The target, a PucR C-terminal helix-turn-helix domain-containing protein from Actinomycetes: MALVRHREGGIAGLVAPAEADAHARELLGPLGGSAPLTETLRTWLSLHGSWDRTAAALSVHRNTVRQRITRCATLLDADLDDPDVRMELWFALGRTDPPG

The starting antibody Fv: VH: EVQLQQSGPELVQPGASVKISCKTSGYTFTFNSMHWVKQSHGKSLEWIGGIQLLSGRASYKQSFKDKATLTVDKSSSTAYMELNSLTSEDSAVYYCATGNMAYWGQGTLVTVSA VL: DILLTQSPAILSVSPGERVSFSCRASQSYGDLLHWFQQRINGSPRLLIEYATNLKSGIPSRFSGSGSGTDFTLTINSVESEDIADYYCQQPDGLLRTFGSGTKLEIK

Co-folded model of the target and the binder:
Amino acid sequence: MALVRHREGGIAGLVAPAEADAHARELLGPLGGSAPLTETLRTWLSLHGSWDRTAAALSVHRNTVRQRITRCATLLDADLDDPDVRMELWFALGRTDPPG
Amino acid sequence: EVQLQQSGPELVQPGASVKISCKTSGYTFTFNSMHWVKQSHGKSLEWIGGIQLLSGRASYKQSFKDKATLTVDKSSSTAYMELNSLTSEDSAVYYCATGNMAYWGQGTLVTVSA
Amino acid sequence: DILLTQSPAILSVSPGERVSFSCRASQSYGDLLHWFQQRINGSPRLLIEYATNLKSGIPSRFSGSGSGTDFTLTINSVESEDIADYYCQQPDGLLRTFGSGTKLEIK
């Protein structure tokens, strides 16, 4: 790519899109493209780790949210309570193509 | 291709400290945790703790919170475990493992002599 | 804390026999259970992840089954190179819990 158009704002505008996409795919690869895990993780992060609000947003039981988030942490081998991990995941999730 | 190279064997006196290194190659040192495992001679595997490679935040099994300190140096792709106040009960082989524990170091023998 | 009970402590079998290793968890995390092999003087080797998923490069005579609290590792026809200690492990986010291990002997 000889010319890259950056989205304005934040750290996303400071990185090359192709490198950011490759990074996101490598980071999120262990989730296996699972839509339920990815959607739950994205929603949970956006709601600051709130189990109840995430469950309401996804129309699932809070235990389902907990099981999915625990599975994400295990698959990623990562501490999801770590703010640096949450930042990296949030950035990566913004780069992935949504299903369909 | 992914390799974890641990530092060599240690023979130390009771009360001393030891710092074991685990250098990674062929692996991106930013996304996974490095885990540390103890195995005393003839005994099972015992998880000590893990360190988030991105941030350097560590979590420990309760019994190791006052014994082990995990750190990471991202610039050299090396993780460390320091064991303090060594006793004969700390004599063991210590392993590092990453990639959701698919990749293991060769082990570091620590012998605490009387 | 999670407790993983492996039984028996020692399995002694003849070459070619089918052998099964039992792992029982005190809490259920669905299929979150892994199996490791450790040969004498070797590092642990991941055999099976998520109860049933055989890792690339592991012989097909190995298989895993179970979910919830009861898990089984099976070697369909034991070979001499399978002499080792076998451990189950239950991950929970960053935390890892190992079972006590089962030693496989060939008679």

The site centred on the target's D77–D82 loop, rich in aspartate, flanked by helical residues T70–L76 and D84–L89, with L27 nearby. Binder residues carry VH or VL here, and unprefixed ones are the target's. Numbering is sequential along each chain. Structures and outcomes alike came from computational prediction, not from an assay.

Round 1 tried VH N100F with VL L32I/Y50W. VH N100 hydrogen-bonded to T74 and D77, VL L32 grazed R71 and T74, and VL Y50 lay against L75. As a result of these edits, predicted affinity fell. All three replacements made packing contacts, but the phenylalanine lost both hydrogen bonds, a plausible cost.

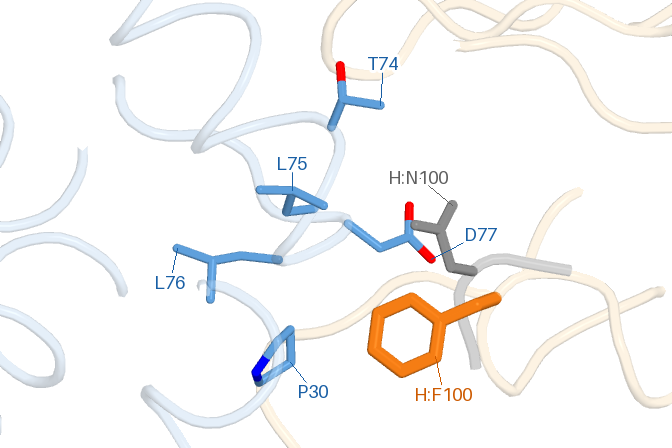
VH N100F near T74, L76 and D77, with the old side chain gray, the new one orange and target residues blue. Each close-up shows one of several predicted models, with close polar atoms joined by dashes; the discussion ignores those that don't recur across predictions.

Round 2 tried VH F31I/S33V in CDR-H1. The phenylalanine touched L27, and the serine made two hydrogen bonds to D77. The pair was predicted to benefit binding and became the working design. VH I31 nestled among L27, L76, A78, V85, E88 and L89, while VH V33 kept the backbone bond to D77 and reached A78. Better coverage of this largely hydrophobic patch probably outweighed the lost polar contacts.

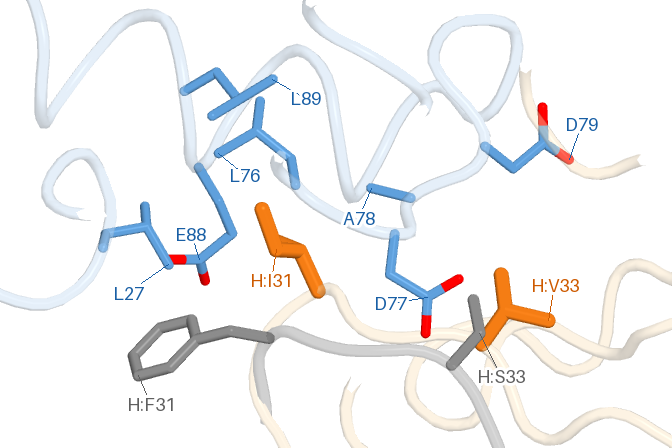
VH F31I/S33V beside L27, L76, D77 and A78.

Round 3 paired VH R57F with VL R96Y. The first arginine contacted D81 and D82, and the second formed a salt bridge with D77. Modelled binding went down sharply. No reliable complex emerged, perhaps because two positive charges facing an acidic loop were gone.

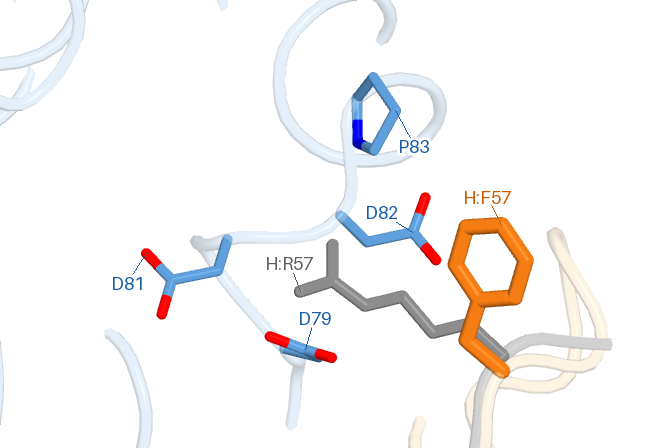
VH R57F near D79, D81 and D82.

Round 4 combined VH N100G and VL P91Q, where the old residues rested on D77 and T74 respectively. For binding, the computed result was a large loss relative to the working design. Glutamine still touched T74, while glycine kept only the backbone bond to D77. Lost packing and floppier CDR3 loops may both have contributed.

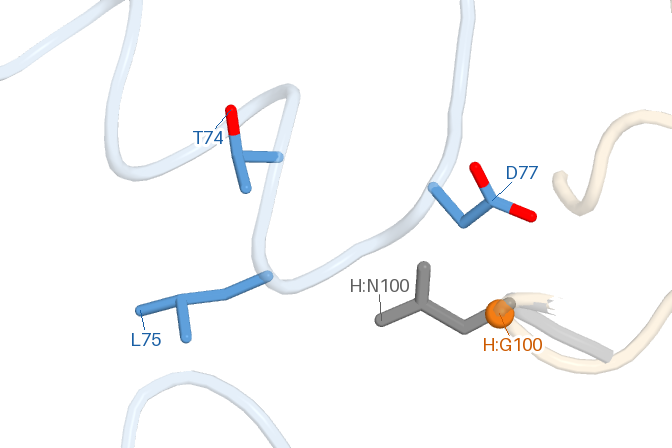
VH N100G beside T74, L75 and D77.

Round 5 tried VH Q52H with VL G93V. The glutamine lay against D82 and V85, and the glycine's backbone bonded to T74. With both edits present, the binder's hold was expected to loosen greatly. Histidine found no stable contact, and valine touched A73 without the T74 bond. Neighbouring contacts with A78 and D79 also disappeared, suggesting a disturbed fit.

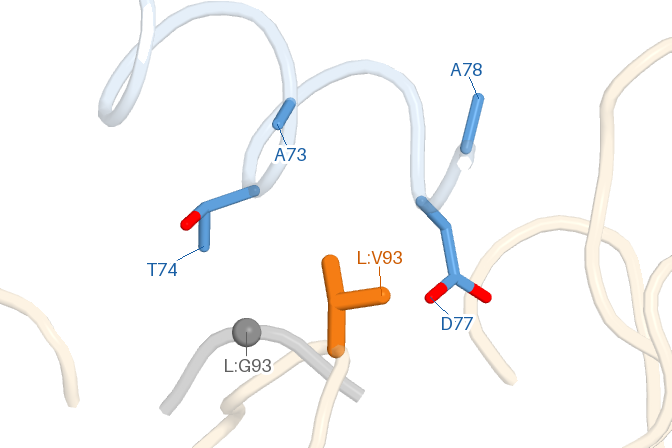
VL G93V near A73 and T74, with the old binder laid onto the new pose.

Round 6 introduced VH R57K and VL G93K, at positions hydrogen-bonded to D81 and T74 respectively. Predicted affinity was neither gained nor lost, and the edits were not kept. VH K57 only brushed D82, but VL K93 retained the backbone bond and reached T70 and A73. Glycine therefore seemed dispensable there.

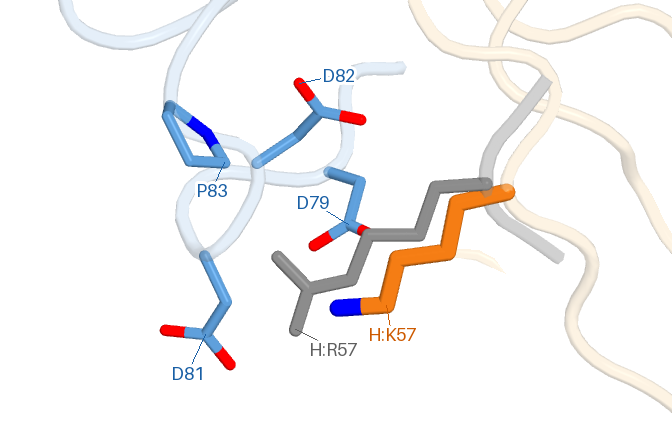
VH R57K near D79, D81 and D82.

Round 7 paired VH S55A with VL R96I. The serine bonded to D82 and touched D84, and the arginine paired with D77. The combination was predicted to be highly detrimental to binding. The Fv could not be placed with confidence, plausibly because neither replacement could hydrogen-bond to an aspartate through its side chain.

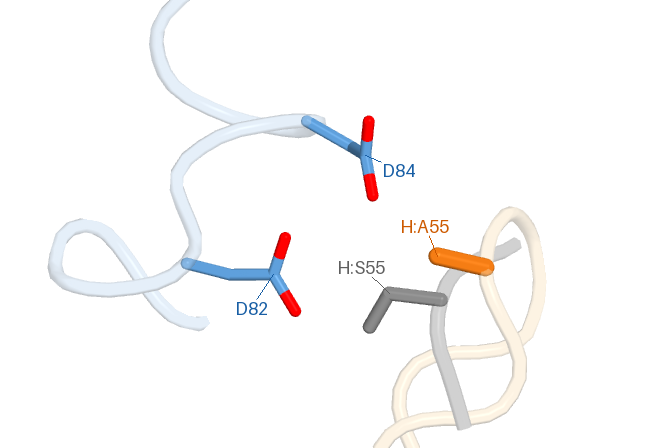
VH S55A beside D82 and D84.

Round 8 tried VH V33K/G99N with VL L94Y. The valine contacted D77 and A78, the glycine skimmed D77, and the leucine covered A78 and D79. Computed binding stayed put, as did the working design. Lysine added packing against D77, asparagine remained peripheral, and tyrosine hydrogen-bonded to D79 and D81. Burying polar groups costs hydration, which may have offset the new bonds.

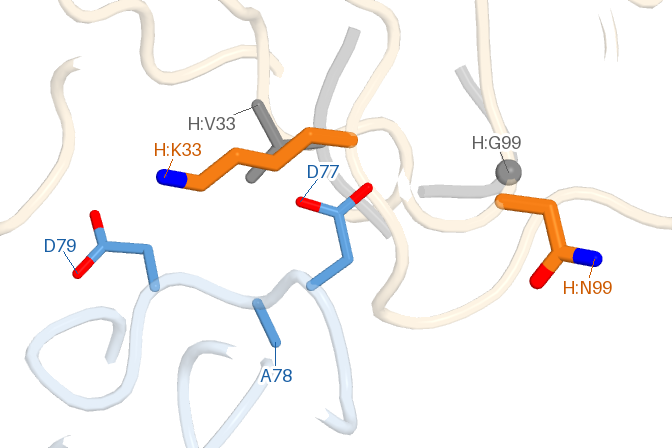
VH V33K/G99N alongside D77, A78 and D79.

Round 9 combined VH Q52Y and VL R96Q, replacing the glutamine against D82 and V85 and the arginine at D77. The binding prediction showed a large loss against the working design. There was no trustworthy pose to inspect. All three variants lacking VL R96 shared this fate, implicating its salt bridge, although none changed it alone.

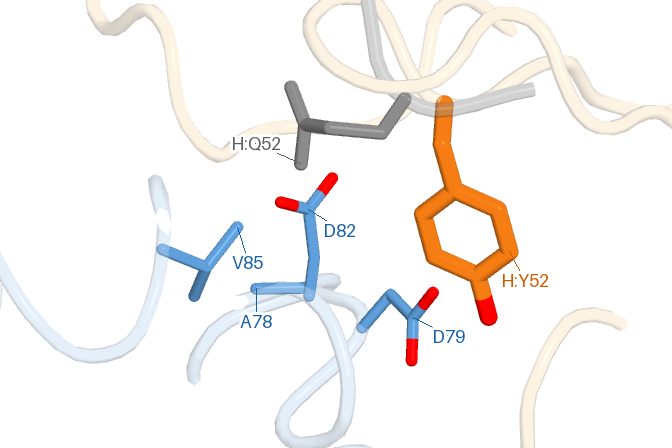
VH Q52Y near D79, D82 and V85.

Round 10 tried VH I31L with VL L94F. The isoleucine occupied the hydrophobic patch, and the leucine sat on A78 and D79. With these edits, the modelled grip held steady, and neither was adopted. VH L31 lost L76 and A78, while VL F94 kept both its contacts. New packing by VH L54 on D84 and V85 may have compensated.

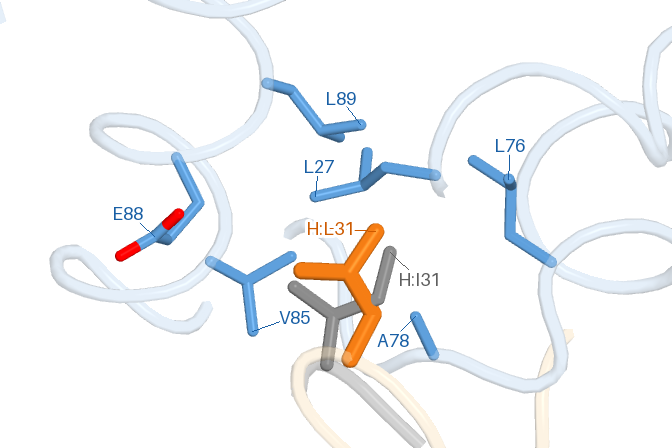
VH I31L among L27, L76, V85 and L89.

Round 11 introduced VH I31F/N100T, at residues touching the hydrophobic patch and D77 respectively. As a result, much predicted affinity was lost. Phenylalanine gave up only L76, and threonine preserved the D77 contacts, so the contacts did not explain a drop this large.

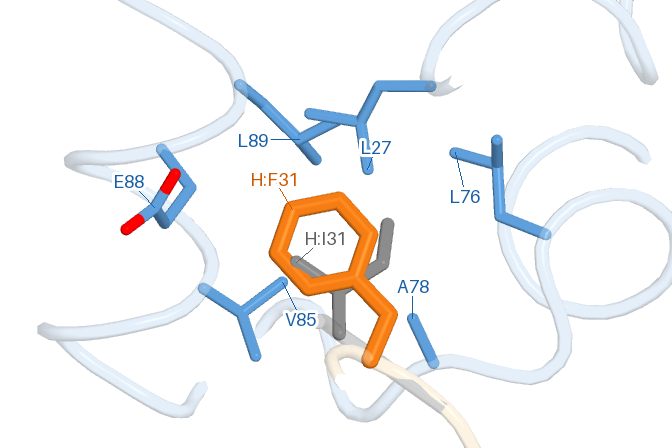
VH I31F among L27, L76, V85 and L89.

Round 12 combined VH G99L with VL D92N/L94I. The glycine grazed D77, the aspartate grazed T70 and T74, and the leucine contacted A78 and D79. The set was predicted to be beneficial for binding and was carried forward. Contacts were essentially unchanged and offered no explanation. Removing a negative charge near an acidic site, or stiffening CDR-H3, might have helped.

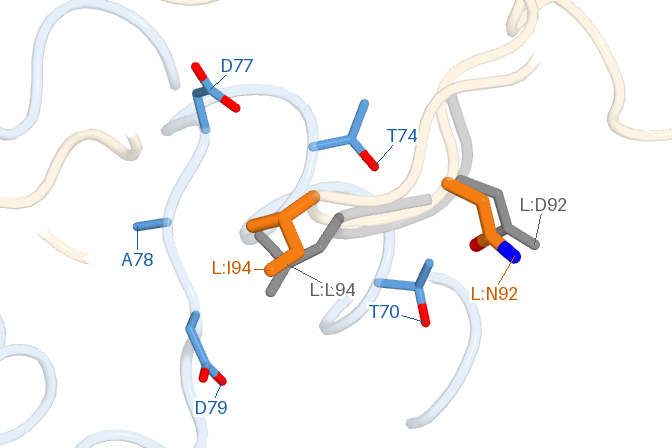
VL D92N/L94I near T70, T74, A78 and D79.

Round 13 tried VH I31S/S55D with VL Y50F. The isoleucine filled the hydrophobic patch, the serine bonded to D82, and the tyrosine touched T74 and L75. Predicted binding went down steeply. VL F50 added R71, but VH S31 reached only V85, and VH D55 sat close to D82 and D84. Lost burial and charge repulsion were the likely causes.

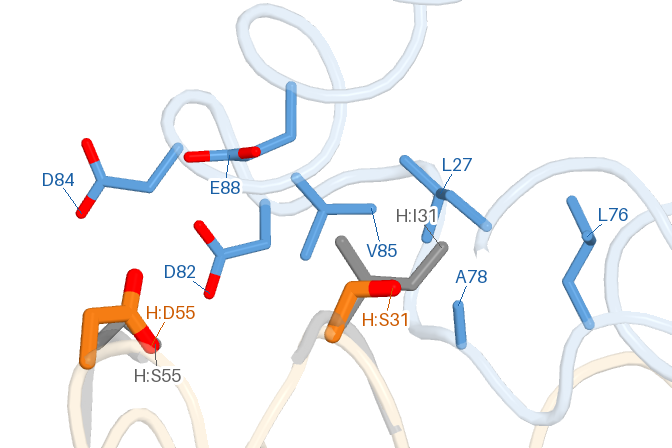
VH I31S/S55D with L27, D82, D84 and V85.

Round 14 tried VH I31L/S55A, again changing the residues at the hydrophobic patch and D82. The computed result for binding was a large loss relative to the working design. Leucine missed L76 and A78, alanine could not bond to D82, and VH N32 and VH R57 each lost a hydrogen bond. Since leucine had been tolerated in round 10, albeit in another background, the missing hydroxyl was the stronger suspect.

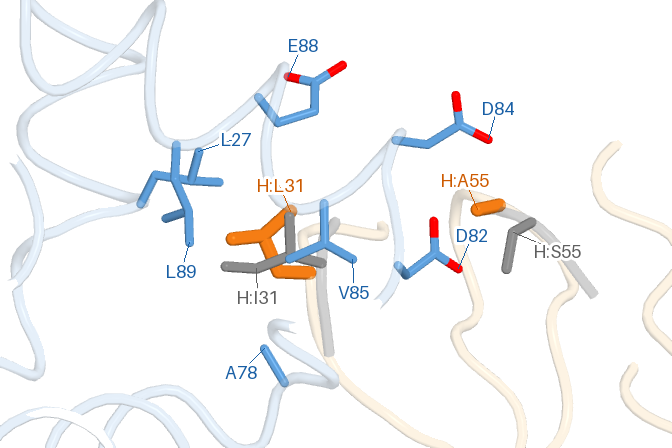
VH I31L/S55A with L27, D82, D84 and V85.

Round 15 paired VH Q52R with VL G93H. The glutamine touched D82 and V85, and the glycine bonded to T74. With this pair present, the hold was predicted to loosen markedly. VH R52 formed a salt bridge with D79 while VH R57 lost its own, and VL H93 lost the T74 bond. The new arginine apparently just took over a neighbour's partner.

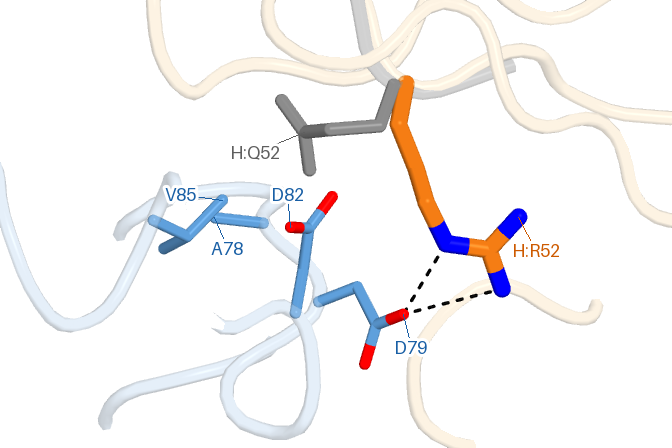
VH Q52R near D79, D82 and V85.

Round 16 tried VH Q52S/M101S. The glutamine leaned on D82 and V85, while the methionine scarcely reached D77. As a result of these edits, predicted affinity was gained, and both entered the working design. VH S52 hydrogen-bonded to D82, and VH S101 stayed marginal. A short donor probably suited this spot, though the two edits were not separated.

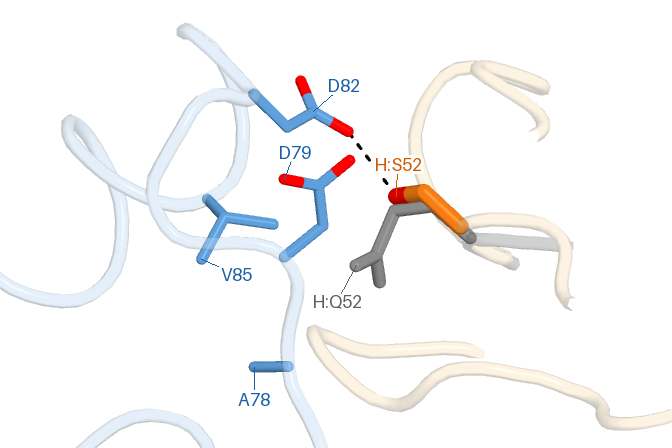
VH Q52S near D79, D82 and V85.

Round 17 combined VH S52M/R57Q with VL L32R. The serine bonded to D82, the arginine paired with D79, and the leucine touched T74. These edits were predicted to be severely detrimental to binding. No dependable pose resulted. Losing two aspartate partners, or placing a positive charge near R71, could have been responsible.

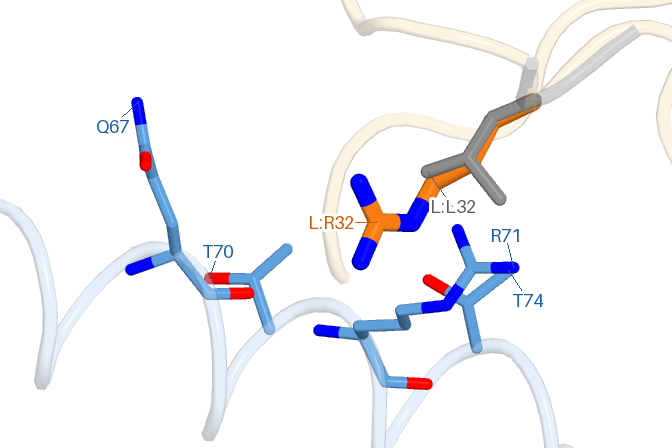
VL L32R near T70, R71 and T74, with the variant laid onto the earlier design's pose.

Round 18 tried VH I31F/V33A. The isoleucine sat in the hydrophobic patch, and the valine contacted D77 and A78. Modelled binding went down. Phenylalanine actually added L76, but alanine lost A78, and VH S52 lost its bond to D82. Touching more of the patch apparently did not make up for those losses.

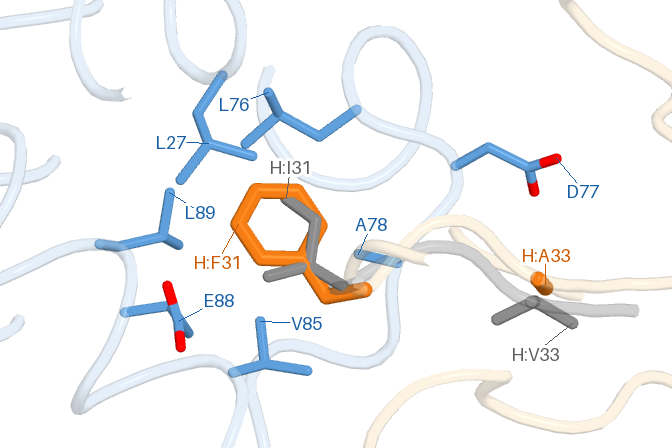
VH I31F/V33A beside L27, L76, D77 and A78.

The best design was that of round 16, carrying VH F31I/S33V/Q52S/G99L/M101S and VL D92N/L94I. It was predicted to bind far better than the start, with a confidently modelled interface.

Its sequence: VH: EVQLQQSGPELVQPGASVKISCKTSGYTFTINVMHWVKQSHGKSLEWIGGISLLSGRASYKQSFKDKATLTVDKSSSTAYMELNSLTSEDSAVYYCATLNSAYWGQGTLVTVSA VL: DILLTQSPAILSVSPGERVSFSCRASQSYGDLLHWFQQRINGSPRLLIEYATNLKSGIPSRFSGSGSGTDFTLTINSVESEDIADYYCQQPNGILRTFGSGTKLEIK

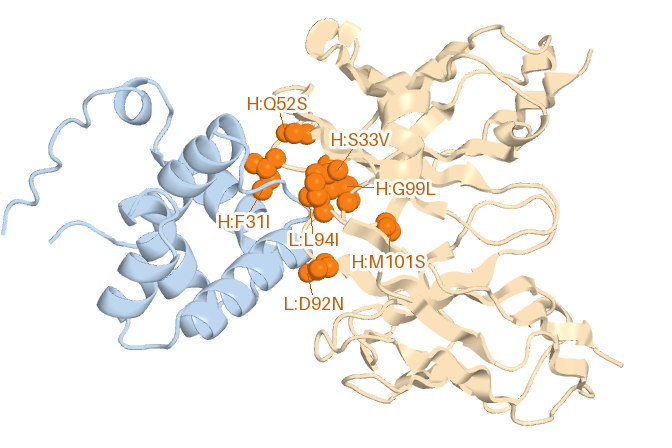
The whole final complex, with the target pale blue, the binder pale orange and side chains differing from the start as orange spheres.

Overall, the predictions favored surrounding the acidic loop with positive charges and hydrogen-bond donors. D77 was held by VL R96, VH H35 and the backbones of VH V33, VH L99 and VH N100. D79 paired with VH R57, and D82 took the small hydroxyls of VH S52 and VH S55. Beside the loop, they favored branched aliphatic residues, with VH I31 in the L27, V85 and L89 patch and VH V33 on A78. Along the preceding helix, VL D31 paired with R71, and the backbone of VL G93 bonded to T74.

Although edits always came in groups, the predictions argued against replacing VL R96, VH S55 or VH N100, against bulky substitutions at VH 52, and against VL 93 residues that broke the T74 bond. At VH 31, they favored a medium aliphatic side chain over serine or phenylalanine.